Design review of a minibinder against a cyanobacterial response regulator

The starting design was a 71-residue minibinder that laid its first and fourth helices against a mostly helical face of a response regulator from Cyanobacteriota. All structures and binding changes described here were predicted by computation, not observed in experiments.

Target sequence: MCNSTIPHKGLRVLVVDSDLDSRELLIALFDGYEIETVTATCVSESLEAMQNTLPDLLISEIALPIEDGYTLMRKVQAFETNHRVRIPAIALTARTGNENRAQALAAGFCRHLPKPLDIDELIAAVACITEPNQEVAASTCS

Starting design: MSAEERRRERYREAIKVLIKRYYESGGAIEPDEYLDRLKREFNLSDEELEEFLRDMGRRLYEVFKRRAARR

Backbone model:
Amino acid sequence: MCNSTIPHKGLRVLVVDSDLDSRELLIALFDGYEIETVTATCVSESLEAMQNTLPDLLISEIALPIEDGYTLMRKVQAFETNHRVRIPAIALTARTGNENRAQALAAGFCRHLPKPLDIDELIAAVACITEPNQEVAASTCS
Amino acid sequence: MSAEERRRERYREAIKVLIKRYYESGGAIEPDEYLDRLKREFNLSDEELEEFLRDMGRRLYEVFKRRAARR
């Protein structure tokens, strides 16, 4: 059980979404929490960003161009294995409903959050997943 | 809490309100209307609103402008 509702300052989040407005909204939101946000528009850009600067958390759409968010998760998992790191992931997506949620969780996303964004739900999920002494993030992701 | 920390917290809450209103309206409310509502709701002076827009508030304003232009 997570007790934190405010994310830790200094976190680095990688946001993957092809929609400019979605990326810009999250950058602004996370700046208010002193969270560094890096963005990518597709799977290949995401992997480049991860190699340049290891994120503490991945937030990704599932509907991405060329390769979808499920393919991204498989590649993130390979990256985690090769570099011996953990990158918990949240799906923030218009692909909603029970089937899509089950698929996202089975693919390794720690959370499946629907669009339109519920800010409080996202912030709480980020705080929960990135809590420094929390075994839940380690056991439920990657 | 320092004055800078209080200012940051206020901006965080204002950003959250703007994003929430954007989604609640489906992007239908004009960007300046959002800012006018925010100013009234938080009792912001013109100076405080300008300070907000200097940082991440400007980024949100541009999002709202792009959405309005697509209508």

Binder residues I19, Y22, Y23 and L60 gathered around target L25, forming a hydrophobic center. Around it, binder K16 paired with target D120, R59 with target E24, and R66 and R70 with target D21. Each trial edited the current lead, initially this design, and was compared with it.

Trial 1 made M56E/L60G. Binder M56 had grazed target A28 and D31, and L60 had rested on target L25 and A28. Given these edits, the binder was predicted to bind far worse, and they were dropped. No reliable pose emerged. Charge repulsion, lost packing or a helix loosened by glycine could each have contributed.

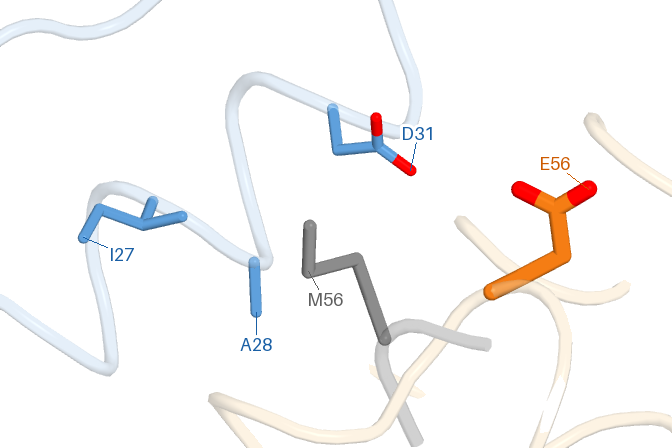
M56E overlaid on the earlier pose, with the old side chain gray, the new one orange and target I27, A28 and D31 blue. The close-ups each come from a single predicted structure, whose polar contacts are dashed; a bond that most other predictions lack is treated as absent in the text.

Trial 2 made R59D, replacing an arginine that lay against target E24, I27 and A28. Bearing this substitution, the binder was expected to bind far less strongly, and it was set aside. It could not be placed confidently, probably because a salt bridge to target E24 had become a repulsion.

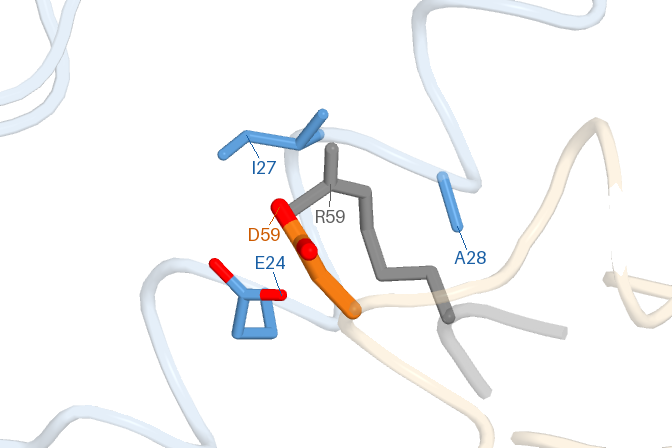
R59D overlaid on the earlier pose, beside target E24, I27 and A28.

Trial 3 made I19Y/R66I. Binder I19 had touched target L25, L29 and I119, and R66 had met target L20 and D21. The variant showed greatly reduced predicted binding and was discarded. Its pose was uncertain, though tyrosine may have crowded the center while isoleucine forfeited a salt bridge.

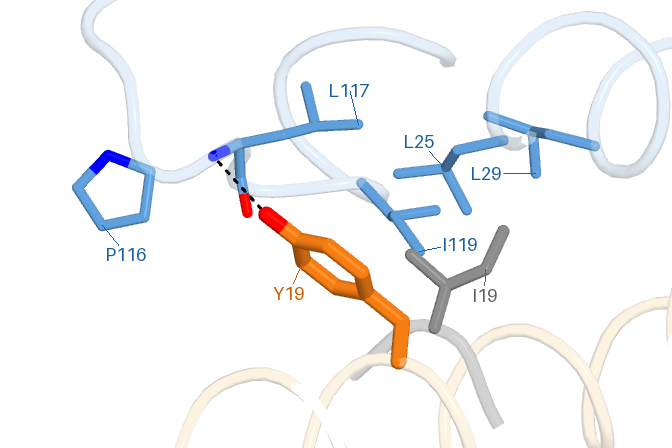
I19Y among target L25, L29 and I119.

Trial 4 made R12Y/R66L. Binder R12 had hydrogen-bonded to the backbone of target G32 and touched target Y33, while R66 paired with target D21. With these edits adopted, the target was expected to be held far more weakly, so neither was kept. No dependable pose was found, and losing either arginine's polar contact might have mattered.

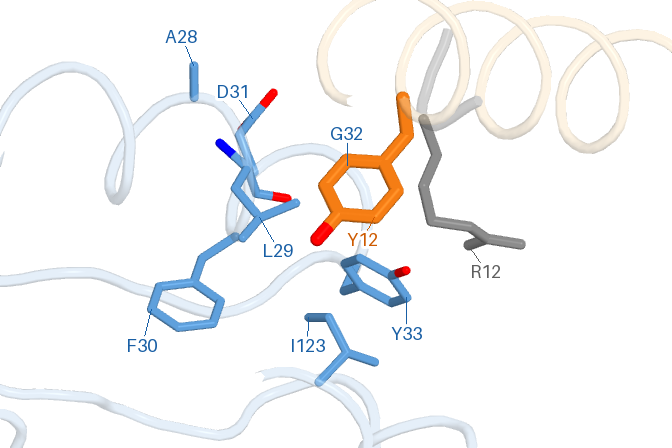
R12Y overlaid on the earlier pose, near target G32 and Y33.

Trial 5 made K16F, where lysine had touched target I119 and paired with target D120. Given phenylalanine, the binder was predicted to bind better, and it became the current lead. The ring lay against target L29, Y33 and I119, and covering this hydrophobic patch apparently outweighed the lost salt bridge. Binder K20 and Y23 also reached target I119, although L60 lost its packing.

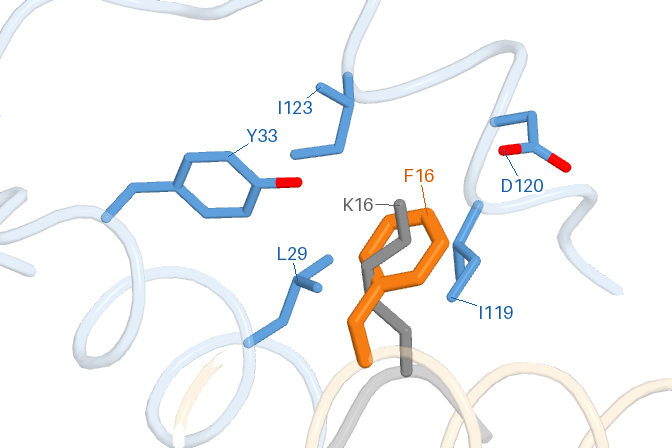
K16F beside target L29, Y33, I119 and D120.

Trial 6 made F16K/I29L, taking the ring off that patch and changing a binder loop residue with no lasting target contact. Bearing both, the binder bound less strongly in the prediction, so F16 stayed. Lysine regained target D120, binder K20 lost it, and the loop residue still made no contact. This supported the hydrophobic reading of position 16.

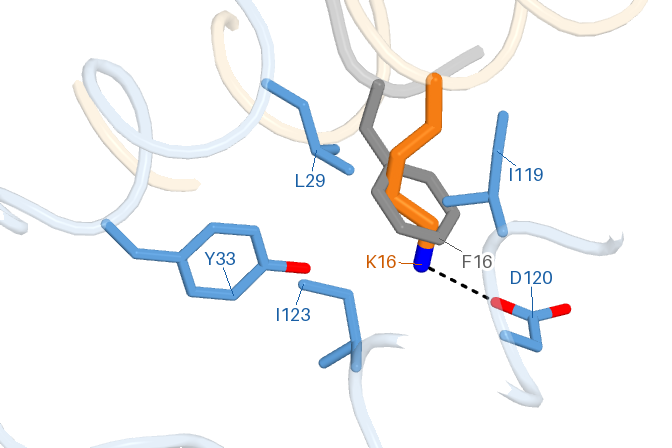
F16K beside target L29, Y33, I119 and D120.

Trial 7 made I15S/Y34E. Binder I15 had only brushed target A28, and Y34, on the second helix, had no stable contact. The variant showed improved predicted binding and became the current lead. Neither new residue engaged the target, though binder L60 regained target A28. The contacts did little to explain the gain, and neither edit could be credited alone.

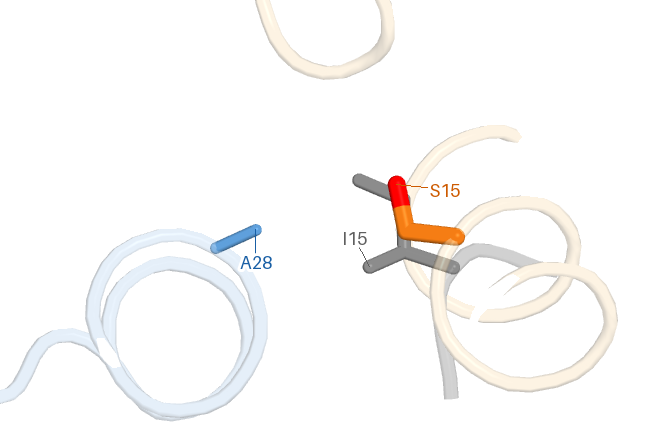
I15S near target A28.

Trial 8 made F16L, where the ring now lay on target L29 and Y33. With leucine adopted, the target was expected to be held about equally tightly, and F16 was retained. Leucine kept only target Y33 of that pair, suggesting that a smaller hydrophobic side chain could suffice.

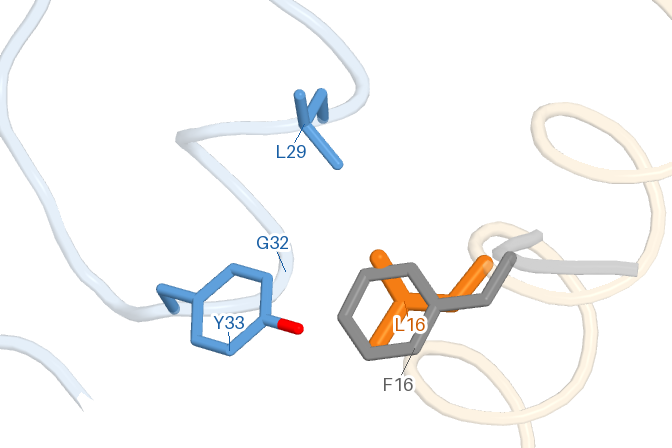
F16L beside target L29, G32 and Y33.

Trial 9 made I19M, where isoleucine touched target A28, L29 and I119. Given methionine, the binder was predicted to bind worse, and the edit was dropped. Both this position and binder K20 lost target I119. The more flexible chain may also have been costlier to fix in place.

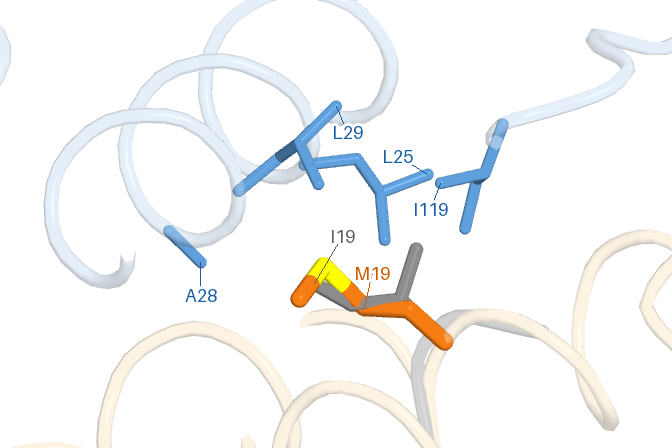
I19M among target L25, A28, L29 and I119.

Trial 10 made E50A/R59E. Binder E50 had no regular target partner, whereas R59 met target E24, I27 and A28. Bearing these substitutions, the binder was computed to bind far less strongly, and both were dropped. E59 still touched target E24 and I27, but without the salt bridge. Repulsion was the likely cause, as with R59D, even though binder R66 now paired with target E24.

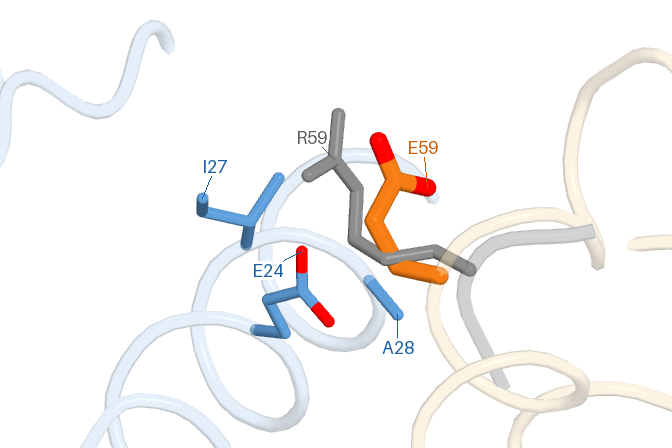
R59E beside target E24, I27 and A28.

Trial 11 made M56V, at a loop residue that just reached target D31. The variant showed essentially unchanged predicted binding and was not carried forward. Valine settled against target A28, a contact that seemed to add little.

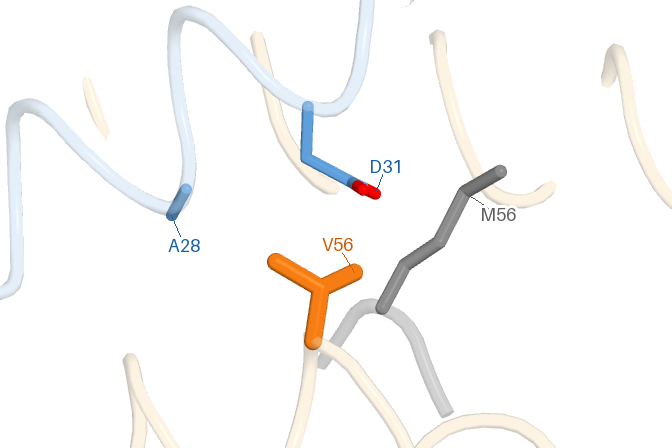
M56V near target A28 and D31.

Trial 12 made F16I/Y22L. Binder F16 had covered target L29 and Y33, and Y22 had leaned on target L25. With the pair adopted, the modelled hold on the target was far weaker, and the current lead stood. I16 kept only target Y33 and L22 scarcely reached target L25, so packing appeared thinner at both sites.

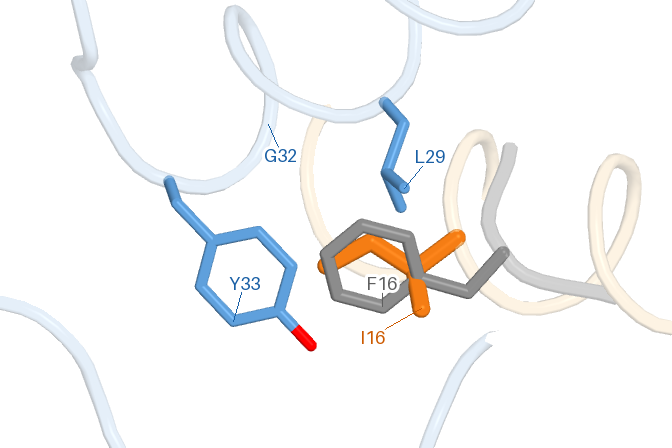
F16I beside target L29, G32 and Y33.

Trial 13 made Y22L alone, again replacing the ring on target L25. Given just this edit, the binder was still predicted to bind far worse, and Y22 stayed. Leucine made no lasting contact, and binder I19 and Y23 lost target A28 and I119 respectively. Y22L thus sufficed for a large loss, perhaps because tyrosine's reach helped seat the first helix.

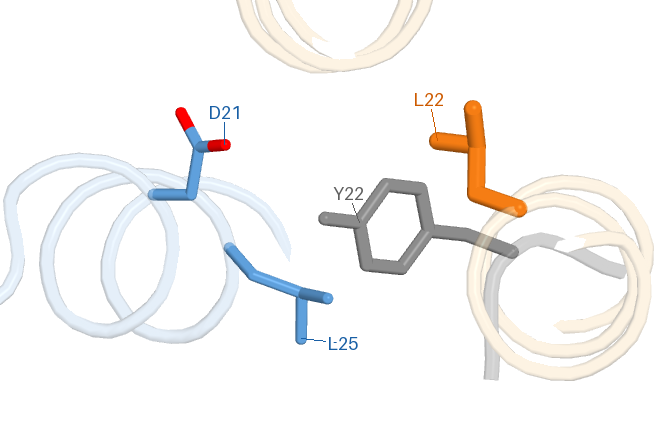
Y22L near target D21 and L25.

Trial 14 made I19L/L60I. Binder I19 had touched target A28, L29 and I119, and L60 only target A28. Bearing both substitutions, the binder was predicted to bind more strongly and became the current lead. L19 met target L25 and L29, while I60 met target L25 and A28. Shifting the branch points at constant size plausibly improved the fit around target L25, though neither edit was tested alone.

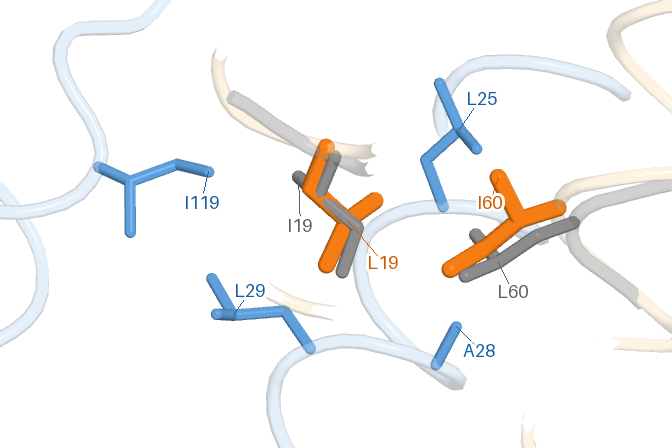
I19L/L60I among target L25, A28, L29 and I119.

Trial 15 made A28E/I29G, at binder loop positions without persistent target contacts. The variant showed about the same computed binding and was not kept. Neither new residue engaged the target, which probably explained the tolerance, although binder I60 lost target L25.

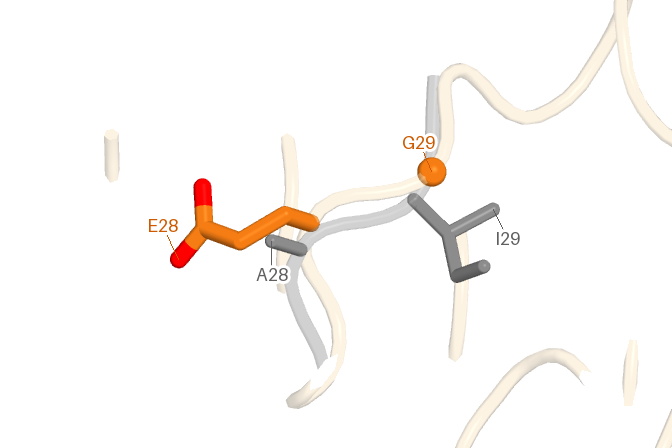
A28E/I29G in the binder, with no target residue near enough to draw.

Trial 16 made L19Y/V63L. Binder L19 had rested on target L25 and L29, and V63 on target D21 and L25. With these adopted, the target was expected to be held far more weakly, and both were rejected. No trustworthy pose resulted. Either larger side chain might have crowded the interface.

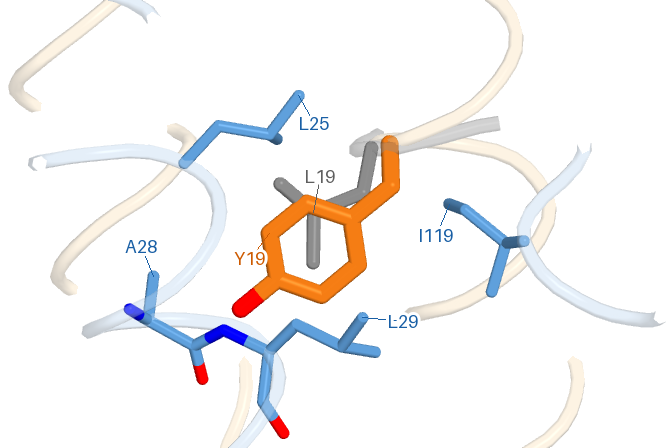
L19Y among target L25, A28, L29 and I119.

Trial 17 made L19V/V63L, at the same two neighbors of target L25. Given this pair, the binder was predicted to bind far worse, and the current lead stood. V19 touched target L25, A28, L29 and I119, while L63 met target E24 and L25. Binder R59 and I60 lost packing against target E24 and L25 respectively, hinting that the fourth helix had been displaced.

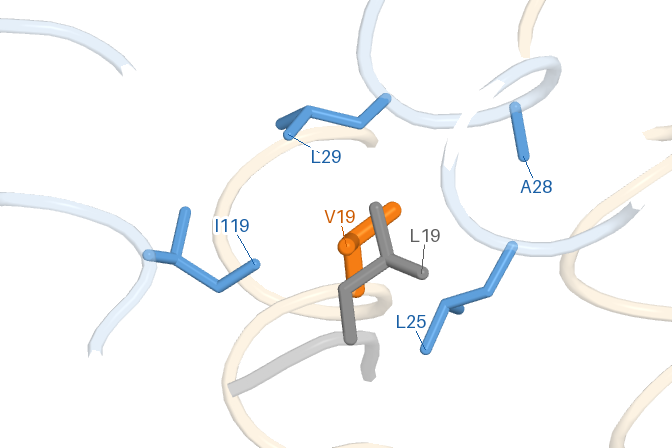
L19V among target L25, A28, L29 and I119.

Trial 18 made L19V/R66A. Binder L19 had touched target L25 and L29, and R66 target L20 and D21. Bearing these edits, the binder had roughly unchanged predicted strength, and they were not kept. V19 met target L25 and I119, A66 had no stable partner, and binder F16 shifted toward target I119 and D120. Valine's tolerance here pointed to V63L as the likelier cause of the preceding loss, and the R66 salt bridge seemed dispensable.

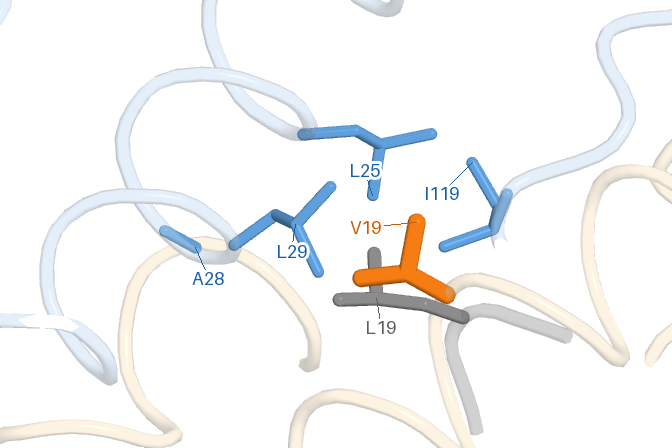
L19V with target L25, A28, L29 and I119 around it.

Trial 19 made V63Y, where valine sat against target D21 and L25. The variant showed sharply reduced predicted binding and was discarded. Tyrosine met target E24 and L25, while binder Y22 lost target L25 and R12 lost its hydrogen bond to target G32. The bulky ring probably shifted the whole binder.

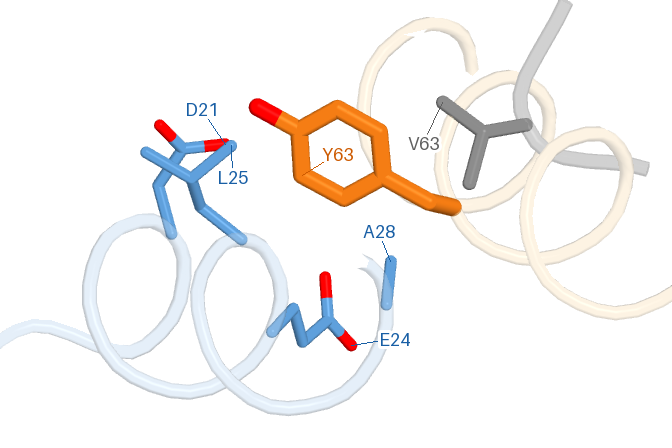
V63Y near target D21, E24, L25 and A28, with the old binder overlaid on the new pose.

The best design came from trial 14 and carried I15S/K16F/I19L/Y34E/L60I. It was predicted to bind far better than the start, with a confidently modelled interface.

Final design: MSAEERRRERYREASFVLLKRYYESGGAIEPDEELDRLKREFNLSDEELEEFLRDMGRRIYEVFKRRAARR

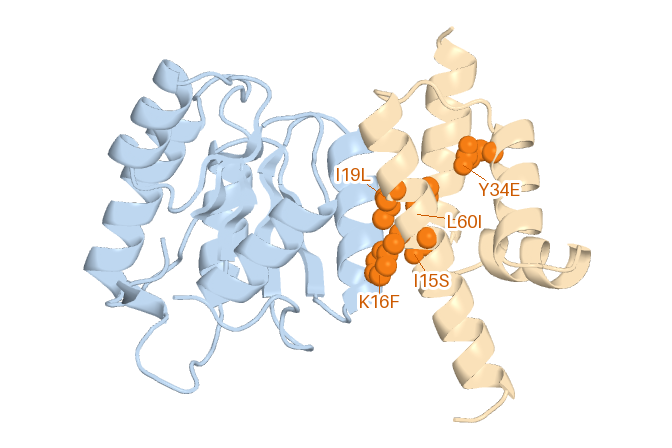
The final complex, with the target pale blue, the binder pale orange and side chains changed from the start as orange spheres.

The predictions favored a closely fitted hydrophobic center around target L25, built from binder L19, Y22, Y23, I60 and V63. They preferred tyrosine to leucine at 22, compact valine at 63, and leucine at 19 together with isoleucine at 60. At binder position 16 they favored phenylalanine, or about equally leucine, facing target Y33. Around the rim, the best design kept R59 against target E24, K20 against target D120, R66 and R70 against target D21, and R12 on the backbone of target G32. Of these, R59 had the clearest support, while R66 appeared replaceable. The predictions argued against an acid at binder position 59, extra bulk at 63, methionine at 19 and, on the evidence of paired edits only, tyrosine at 19.